A tyrosine on a strand of the target, a group-specific protein from the Bacillus cereus group, lay at the heart of this site, with an arginine beside it and a hydrophobic patch bordered by glutamates nearby. A series of nanobody variants was ranked against this surface, each made from the best design so far, the baseline. Every structure and every effect on binding was computed by prediction, and none was measured.

Target sequence: MTKRMQGTQVIVEGKPSHIRYLPQDDTYEFALEFYHSSWQTVYVNQIPVSIHAWVLLLPKQWEALMKQIEKSGDTLEHANELTIKGWRIKHISATKVIFVPSDIVYHAAQKI

Starting nanobody: QVQLQESGGGLVQPGGSLRLSCAASGFTFSKSDMYWVRQAPEKGLEWVSTILGPDGDTYYKDSVKGRFTVSRDNAKNTLYLQMNSLKPEDAAQYYCATFLIRGTRPTKYRGQGTQVTVSS

Predicted complex (target, then binder):
Amino acid sequence: MTKRMQGTQVIVEGKPSHIRYLPQDDTYEFALEFYHSSWQTVYVNQIPVSIHAWVLLLPKQWEALMKQIEKSGDTLEHANELTIKGWRIKHISATKVIFVPSDIVYHAAQKI
Amino acid sequence: QVQLQESGGGLVQPGGSLRLSCAASGFTFSKSDMYWVRQAPEKGLEWVSTILGPDGDTYYKDSVKGRFTVSRDNAKNTLYLQMNSLKPEDAAQYYCATFLIRGTRPTKYRGQGTQVTVSS
Repeated sequence: MTKRMQGTQVIVEGKPSHIRYLPQDDTYEFALEFYHSSWQTVYVNQIPVSIHAWVLLLPKQWEALMKQIEKSGDTLEHANELTIKGWRIKHISATKVIFVPSDIVYHAAQKI
Repeated sequence: QVQLQESGGGLVQPGGSLRLSCAASGFTFSKSDMYWVRQAPEKGLEWVSTILGPDGDTYYKDSVKGRFTVSRDNAKNTLYLQMNSLKPEDAAQYYCATFLIRGTRPTKYRGQGTQVTVSS
């Protein structure tokens, strides 16, 4: 049985819009930022919302993501889509959610 | 090629003011987050301030809040740090920096630095 922290789930689907370096934070070095361009990009408790999402990555999560991208033959500069889920909300407002992920899945670019 | 060139350092008395500048080229300055970091002798590199590219939001190390102001002029590709009420502990080599994604890994860029000396 998976325990949900604080009763709120966030799901982000899409390509990161920006990657922020966080030199002021001792725990998280990088954040992935997703600008919502449609209702289906960010979900709060399974409801699509029109807000920005910042995903705070622990060093282990960051390195794991970099390895997934590199193994796929993709580059960080042109990274493909991600599915990111998390329950640990650092901030939520009408315009933005900031959370720590529990799961990150990188979807390699489909070959044609 | 990315180039960052700091200037405006010097010697000031405690309580004095200095304004640092950083001339930037080789990347899209207006879309890039910019940072001020500093290093005192025999100490590690310390984050001072951040200004975000698109939104212009600013962030400061607690010990400089209210005394330092980071700003940018996107038309001149120039980053600034206004330092007021300077203290001896602010003495350091100051660097402007940026973080760019080119290829497979993020790359940090830093200038040569400018020296700030605070003497009693």

Numbering runs sequentially along each chain and follows no antibody scheme. In the starting model, the target's Tyr21 was met by the binder's Tyr35 from CDR1 and by Phe99 and Lys108 from CDR3.

## Step 1: Ile101Tyr

Ile101, in CDR3, rested against the target's Ile19, Leu76 and Glu77. The predicted interaction between the target and the Ile101Tyr variant suffered. No reliable pose emerged, so I could only infer that the larger ring did not fit among the surrounding side chains.

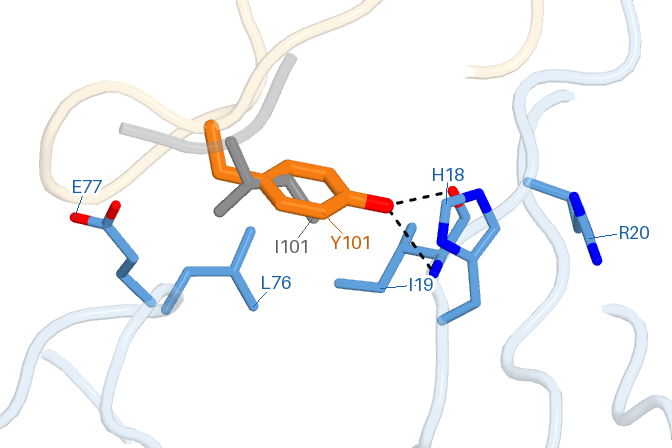
Ile101Tyr, with the old side chain in gray, the new one in orange, and target residues including Ile19, Leu76 and Glu77 in blue. Throughout, dashed lines are the polar contacts of just the one model drawn; a bond that most other predictions lack is treated as absent in the text.

## Step 2: Asp33Asn

Asp33, in CDR1, formed a salt bridge with the target's Arg20 and a hydrogen bond to its His18. With Asp33Asn, predicted binding went down, and the nanobody could not be placed with confidence. Asparagine keeps the shape of aspartate without the charge, which suggested that attraction to the arginine mattered.

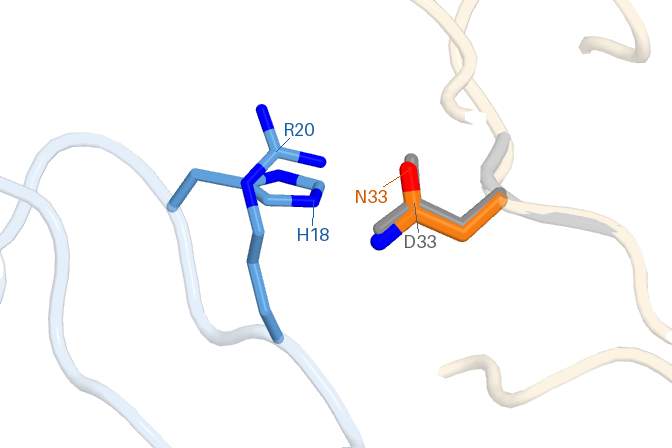
Asp33Asn, laid onto the earlier design's pose, beside target His18 and Arg20.

## Step 3: Gly103Gln

Gly103, in CDR3, hydrogen-bonded main chain to main chain with the target's loop residues Leu76 and Glu77. Given Gly103Gln, the binder was expected to bind less strongly. Its position was uncertain, but so close an approach between backbones may leave little room for a side chain.

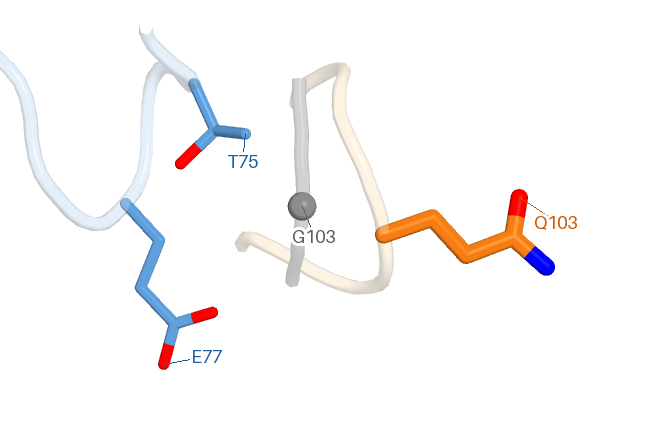
Gly103Gln beside target Thr75 and Glu77.

## Step 4: Gly103Tyr/Arg105Lys

This step put a ring on the same glycine and changed CDR3's Arg105, which only grazed the target's Leu76. The modelled interaction with the Gly103Tyr/Arg105Lys variant weakened, leaving no dependable pose. Since lysine preserves the charge, I suspected the tyrosine, although the two substitutions were not separated.

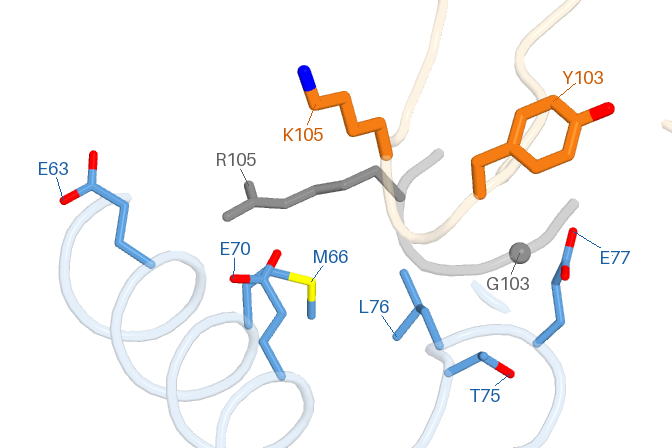
Gly103Tyr/Arg105Lys with target Glu63, Met66, Glu70 and Thr75 through Glu77.

## Step 5: Tyr35Leu/Arg105His

The binder's Tyr35 lay against the target's Tyr21 and Pro23 and hydrogen-bonded to the Tyr21 backbone, while its Arg105 was peripheral. Computed binding fell with Tyr35Leu/Arg105His, and the complex was poorly defined. A leucine side chain cannot make that hydrogen bond, a plausible cost, but the histidine may have contributed too.

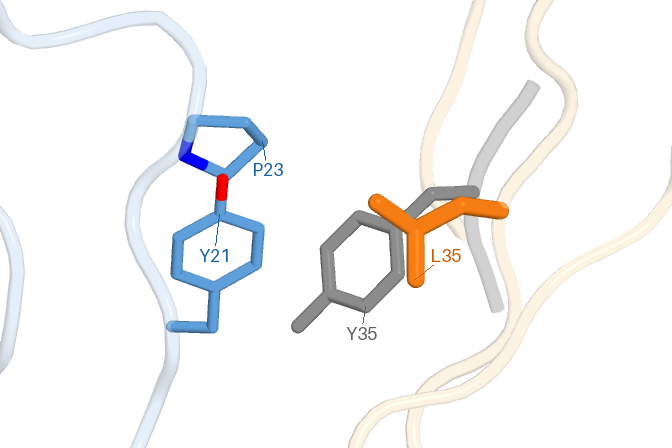
Tyr35Leu beside target Tyr21 and Pro23.

## Step 6: Gly103Glu

Gly103Glu placed an acid where the binder's backbone met the target's Leu76 and Glu77. So altered, the binder was predicted to hold less strongly, and it had no convincing pose. Repulsion from Glu77 was possible, but neutral glutamine had also lost, so bulk or reduced backbone freedom seemed the simpler explanation. The starting design remained the baseline.

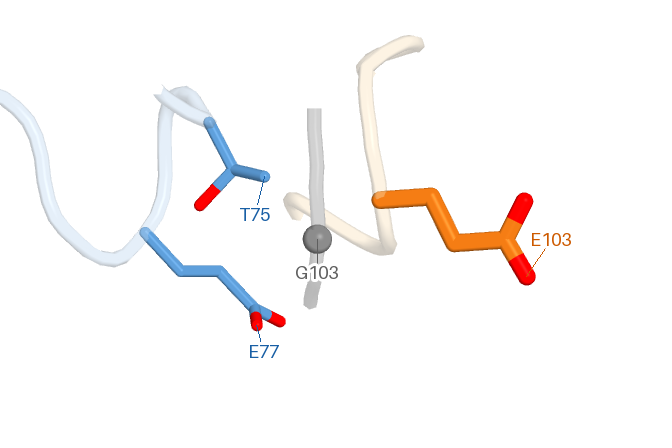
Gly103Glu near target Thr75 and Glu77.

## Step 7: Phe99Val

Phe99, in CDR3, touched the target's strand residues Ile19, Tyr21 and Phe30. The predicted interaction benefited from Phe99Val, and this variant became the baseline. Valine reached only Tyr21, and the binder's Asp33 lost its hydrogen bond to target His18, so the contacts did not explain the gain. Perhaps the phenyl ring had crowded the interface.

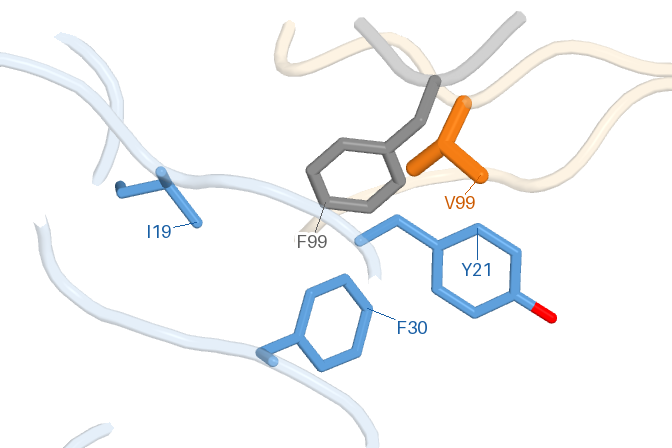
Phe99Val with target Ile19, Tyr21 and Phe30.

## Step 8: Arg105Ser/Pro106Leu

In the new baseline, the binder's Arg105 formed salt bridges with target Glu63 and Glu70 and leaned on Met66. Its neighbour Pro106 nestled among the target's Phe30, Trp62 and Leu76. With Arg105Ser/Pro106Leu, modelled binding dropped sharply and no trustworthy pose remained. Serine gives up the arginine's charge and reach, and leucine the proline's compact, rigid ring, so either could have been responsible.

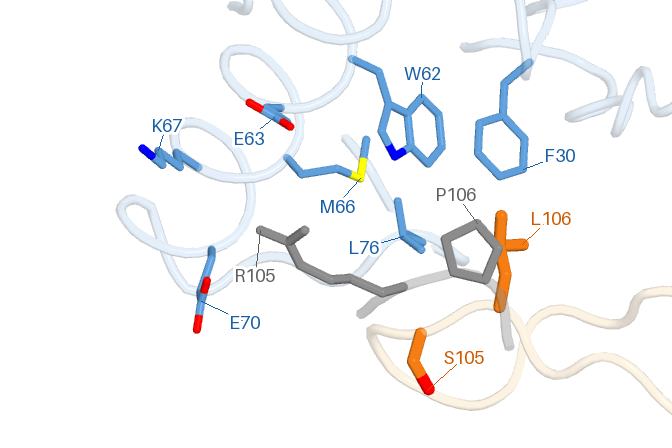
Arg105Ser/Pro106Leu with target Phe30, Trp62, Glu63, Met66, Glu70 and Leu76.

## Step 9: Arg105His

Arg105His, now on its own, replaced the side chain spanning the target's Glu63, Met66 and Glu70. This binder was expected to bind less strongly. Histidine found no stable partner, Gly103 lost its backbone pairing with target Glu77, and Pro106 left target Trp62. The binder's Thr104 picked up target Met66, but its Asp55 came near the like-charged target Glu33. The likely problem was that histidine surrendered both salt bridges and packing with little in return.

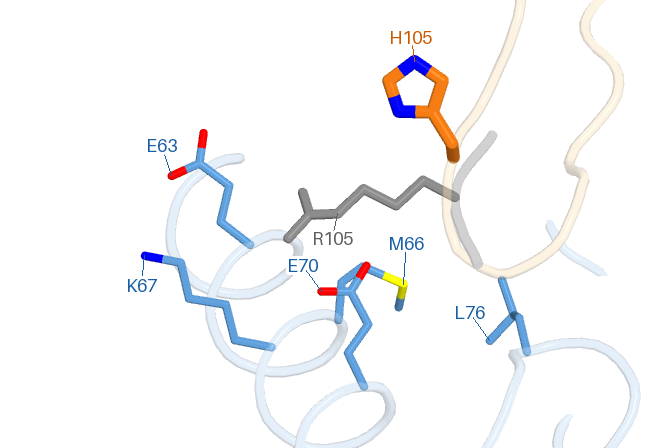
Arg105His near target Glu63, Met66 and Glu70.

## Step 10: Ile101Tyr

Ile101 still contacted the target's Ile19, Leu76 and Glu77 when Ile101Tyr was made on the Val99 baseline. The predicted interaction benefited greatly, and the substitution was carried forward.

Tyr101 packed against target Ile19, Phe30 and Leu76, hydrogen-bonded to the Tyr21 backbone, and paired its main chain with that of Glu77, which the binder's Gly103 released. Asp33 added packing against target Arg20, though Asp55 approached target Glu33. Only position 99 differed from step 1. Phe99 had also used target Ile19 and Phe30, so the two rings probably competed for a space that valine left open.

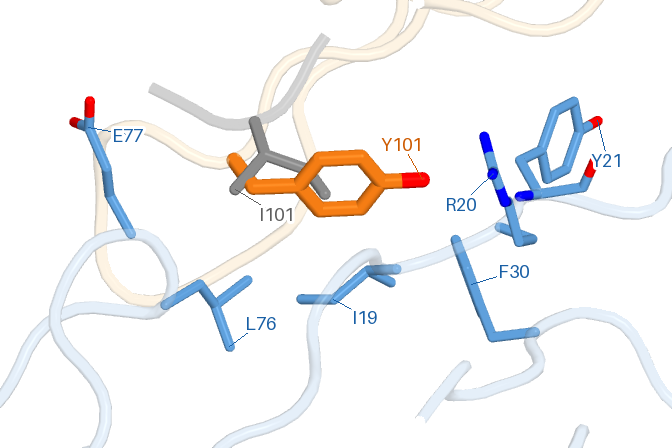
Ile101Tyr with target Ile19, Tyr21, Phe30, Leu76 and Glu77.

## Step 11: Gly56Asp/Arg105Leu

Gly56, in CDR2, had no lasting contact, whereas Arg105 engaged the target's Glu63, Glu70 and Met66. With Gly56Asp/Arg105Leu, computed binding went up, and both substitutions joined the baseline.

Leu105 gave up the salt bridges but stayed on target Met66, which Pro106 now touched as well, and Tyr101 gained packing against target Glu77. Asp56 found no steady partner, yet nearby Gly53 gained a backbone hydrogen bond to target Arg20, and Asp55 no longer sat close to target Glu33. Hydrophobic packing on the helix or a better-seated CDR2 could explain the gain, and neither substitution could be credited alone.

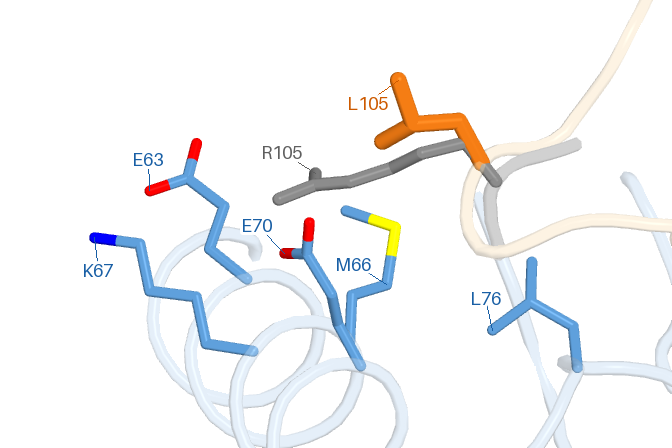
Arg105Leu beside target Glu63, Met66 and Glu70.

## Step 12: Lys31Arg/Tyr35Pro

In CDR1, Lys31 made no consistent contact, while Tyr35 held the target's Tyr21 and Pro23. Carrying Lys31Arg/Tyr35Pro, the binder was predicted to bind far less strongly. Arg31 stayed unengaged, and Pro35 kept the packing without the hydrogen bond. Tyr101 also lost its hydrogen bonds to the target's Tyr21 and Glu77, although Thr104 gained contact with target Met66 and Ile69. Proline seemed the likelier cause, since it lacks the hydroxyl and can distort a strand.

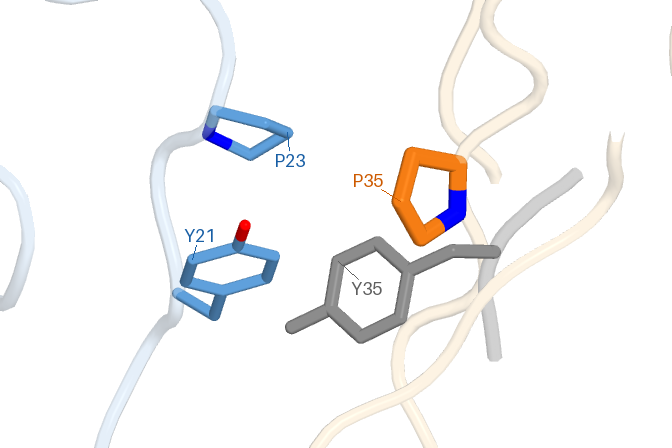
Tyr35Pro with target Tyr21 and Pro23.

## Step 13: Tyr101Ile

The binder's Tyr101 linked the target's strands, at Ile19, Tyr21 and Phe30, to its loop at Leu76 and Glu77. The modelled interaction suffered badly with Tyr101Ile. Isoleucine kept Ile19, Leu76 and Glu77 but lost Phe30 and the hydrogen bonds. Gly103 regained its bonds to target Glu77, while Thr104 and Leu105 came off the target's Glu70 and Met66. Isoleucine was apparently too short to fill the space beside Val99.

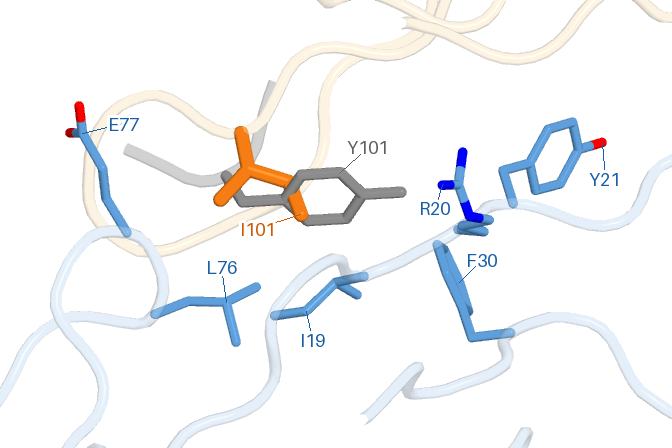
Tyr101Ile among target Ile19, Tyr21, Phe30, Leu76 and Glu77.

## Step 14: Tyr35Gly

Tyr35Gly removed the CDR1 side chain that lay on the target's Tyr21 and Pro23. Predicted binding fell steeply, and no credible pose was found. Glycine offers neither ring nor hydroxyl, and this single substitution supported the idea that losing the tyrosine had also hurt in steps 5 and 12.

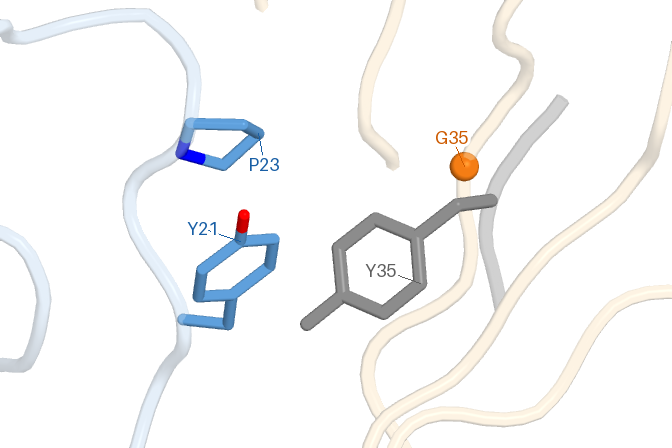
Tyr35Gly beside target Tyr21 and Pro23.

## Step 15: Tyr101Ile/Thr104Val

In CDR3, Thr104 touched the target's Glu70, and Tyr101 spanned its strands and loop. With Tyr101Ile/Thr104Val, the binder was expected to hold much less strongly. Ile101 again missed target Phe30 and the Tyr21 backbone, and Val104 only brushed target Met66, Thr75 and Leu76. The binder's Asp33 and Leu52 also stopped packing against target Arg20. Tyr101Ile alone had caused a large loss, so the valine's own effect was unclear.

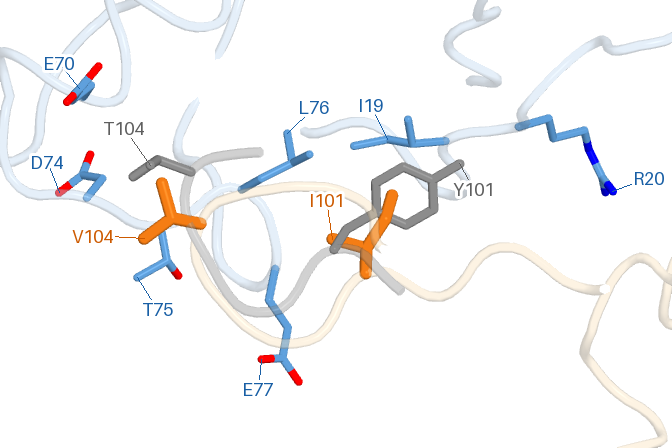
Tyr101Ile/Thr104Val with target Ile19, Arg20, Glu70 and Asp74 through Glu77.

## Step 16: Tyr101Asn

Tyr101Asn put a small amide in place of the ring lying on the target's Ile19, Phe30 and Leu76. The computed interaction suffered heavily, and the binder's placement became uncertain. Asparagine can form hydrogen bonds, but it was probably too short to reach the target's Tyr21 backbone and too polar for this patch.

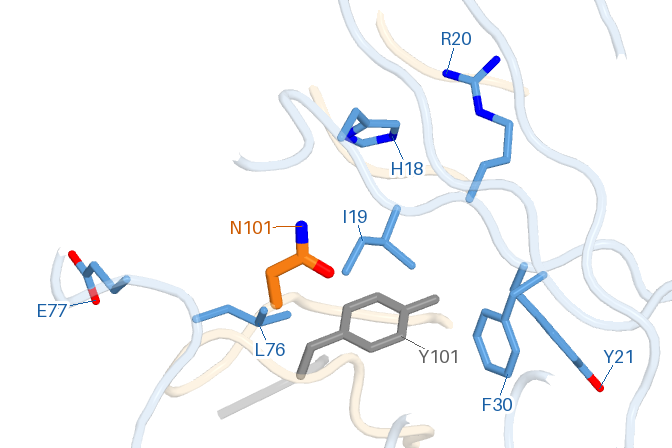
Tyr101Asn near target Ile19, Tyr21, Phe30, Leu76 and Glu77.

## What the target wants

The best design was that of step 11, Gly56Asp/Phe99Val/Ile101Tyr/Arg105Leu, which ranked far above the start and had a confidently predicted interface.

Its sequence: QVQLQESGGGLVQPGGSLRLSCAASGFTFSKSDMYWVRQAPEKGLEWVSTILGPDDDTYYKDSVKGRFTVSRDNAKNTLYLQMNSLKPEDAAQYYCATVLYRGTLPTKYRGQGTQVTVSS

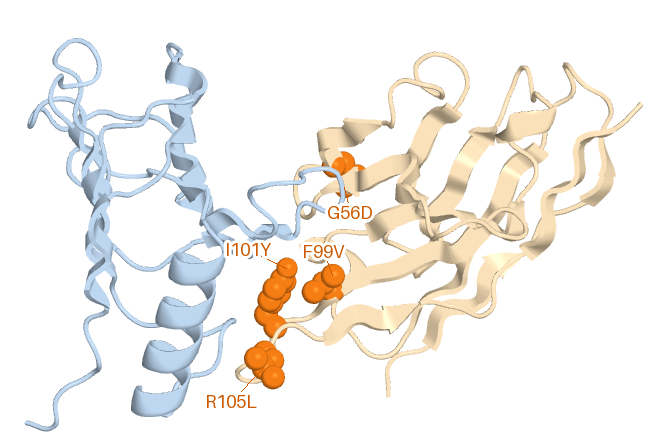
The whole final complex, with the target in pale blue, the binder in pale orange, and the side chains that differ from the start as orange spheres.

The predictions favored a binder with tyrosines at 35 and 101, each combining ring packing with a hydrogen bond to the backbone of target Tyr21. Tyr101 paid off with the small valine at 99 and not with phenylalanine. They also favored aspartate at 33 opposite target Arg20, and glycine at 103 against the backbone of target Leu76.

Proline at 106 and leucine at 105 covered the hydrophobic surface around the target's Trp62 and Met66, although the evidence for them, as for Asp56, came from paired substitutions. Other binder contacts were never varied: Trp47 on target Pro23 and Gln24, Leu52 on target Arg20 and Trp54, and Lys108 on target Tyr21 and Glu29.

The predictions argued against shrinking either tyrosine, neutralizing Asp33, adding a sizeable side chain at 103, placing histidine at 105, or keeping rings at both 99 and 101. That last case showed why a substitution that ranks poorly can be worth repeating once a neighbour has changed.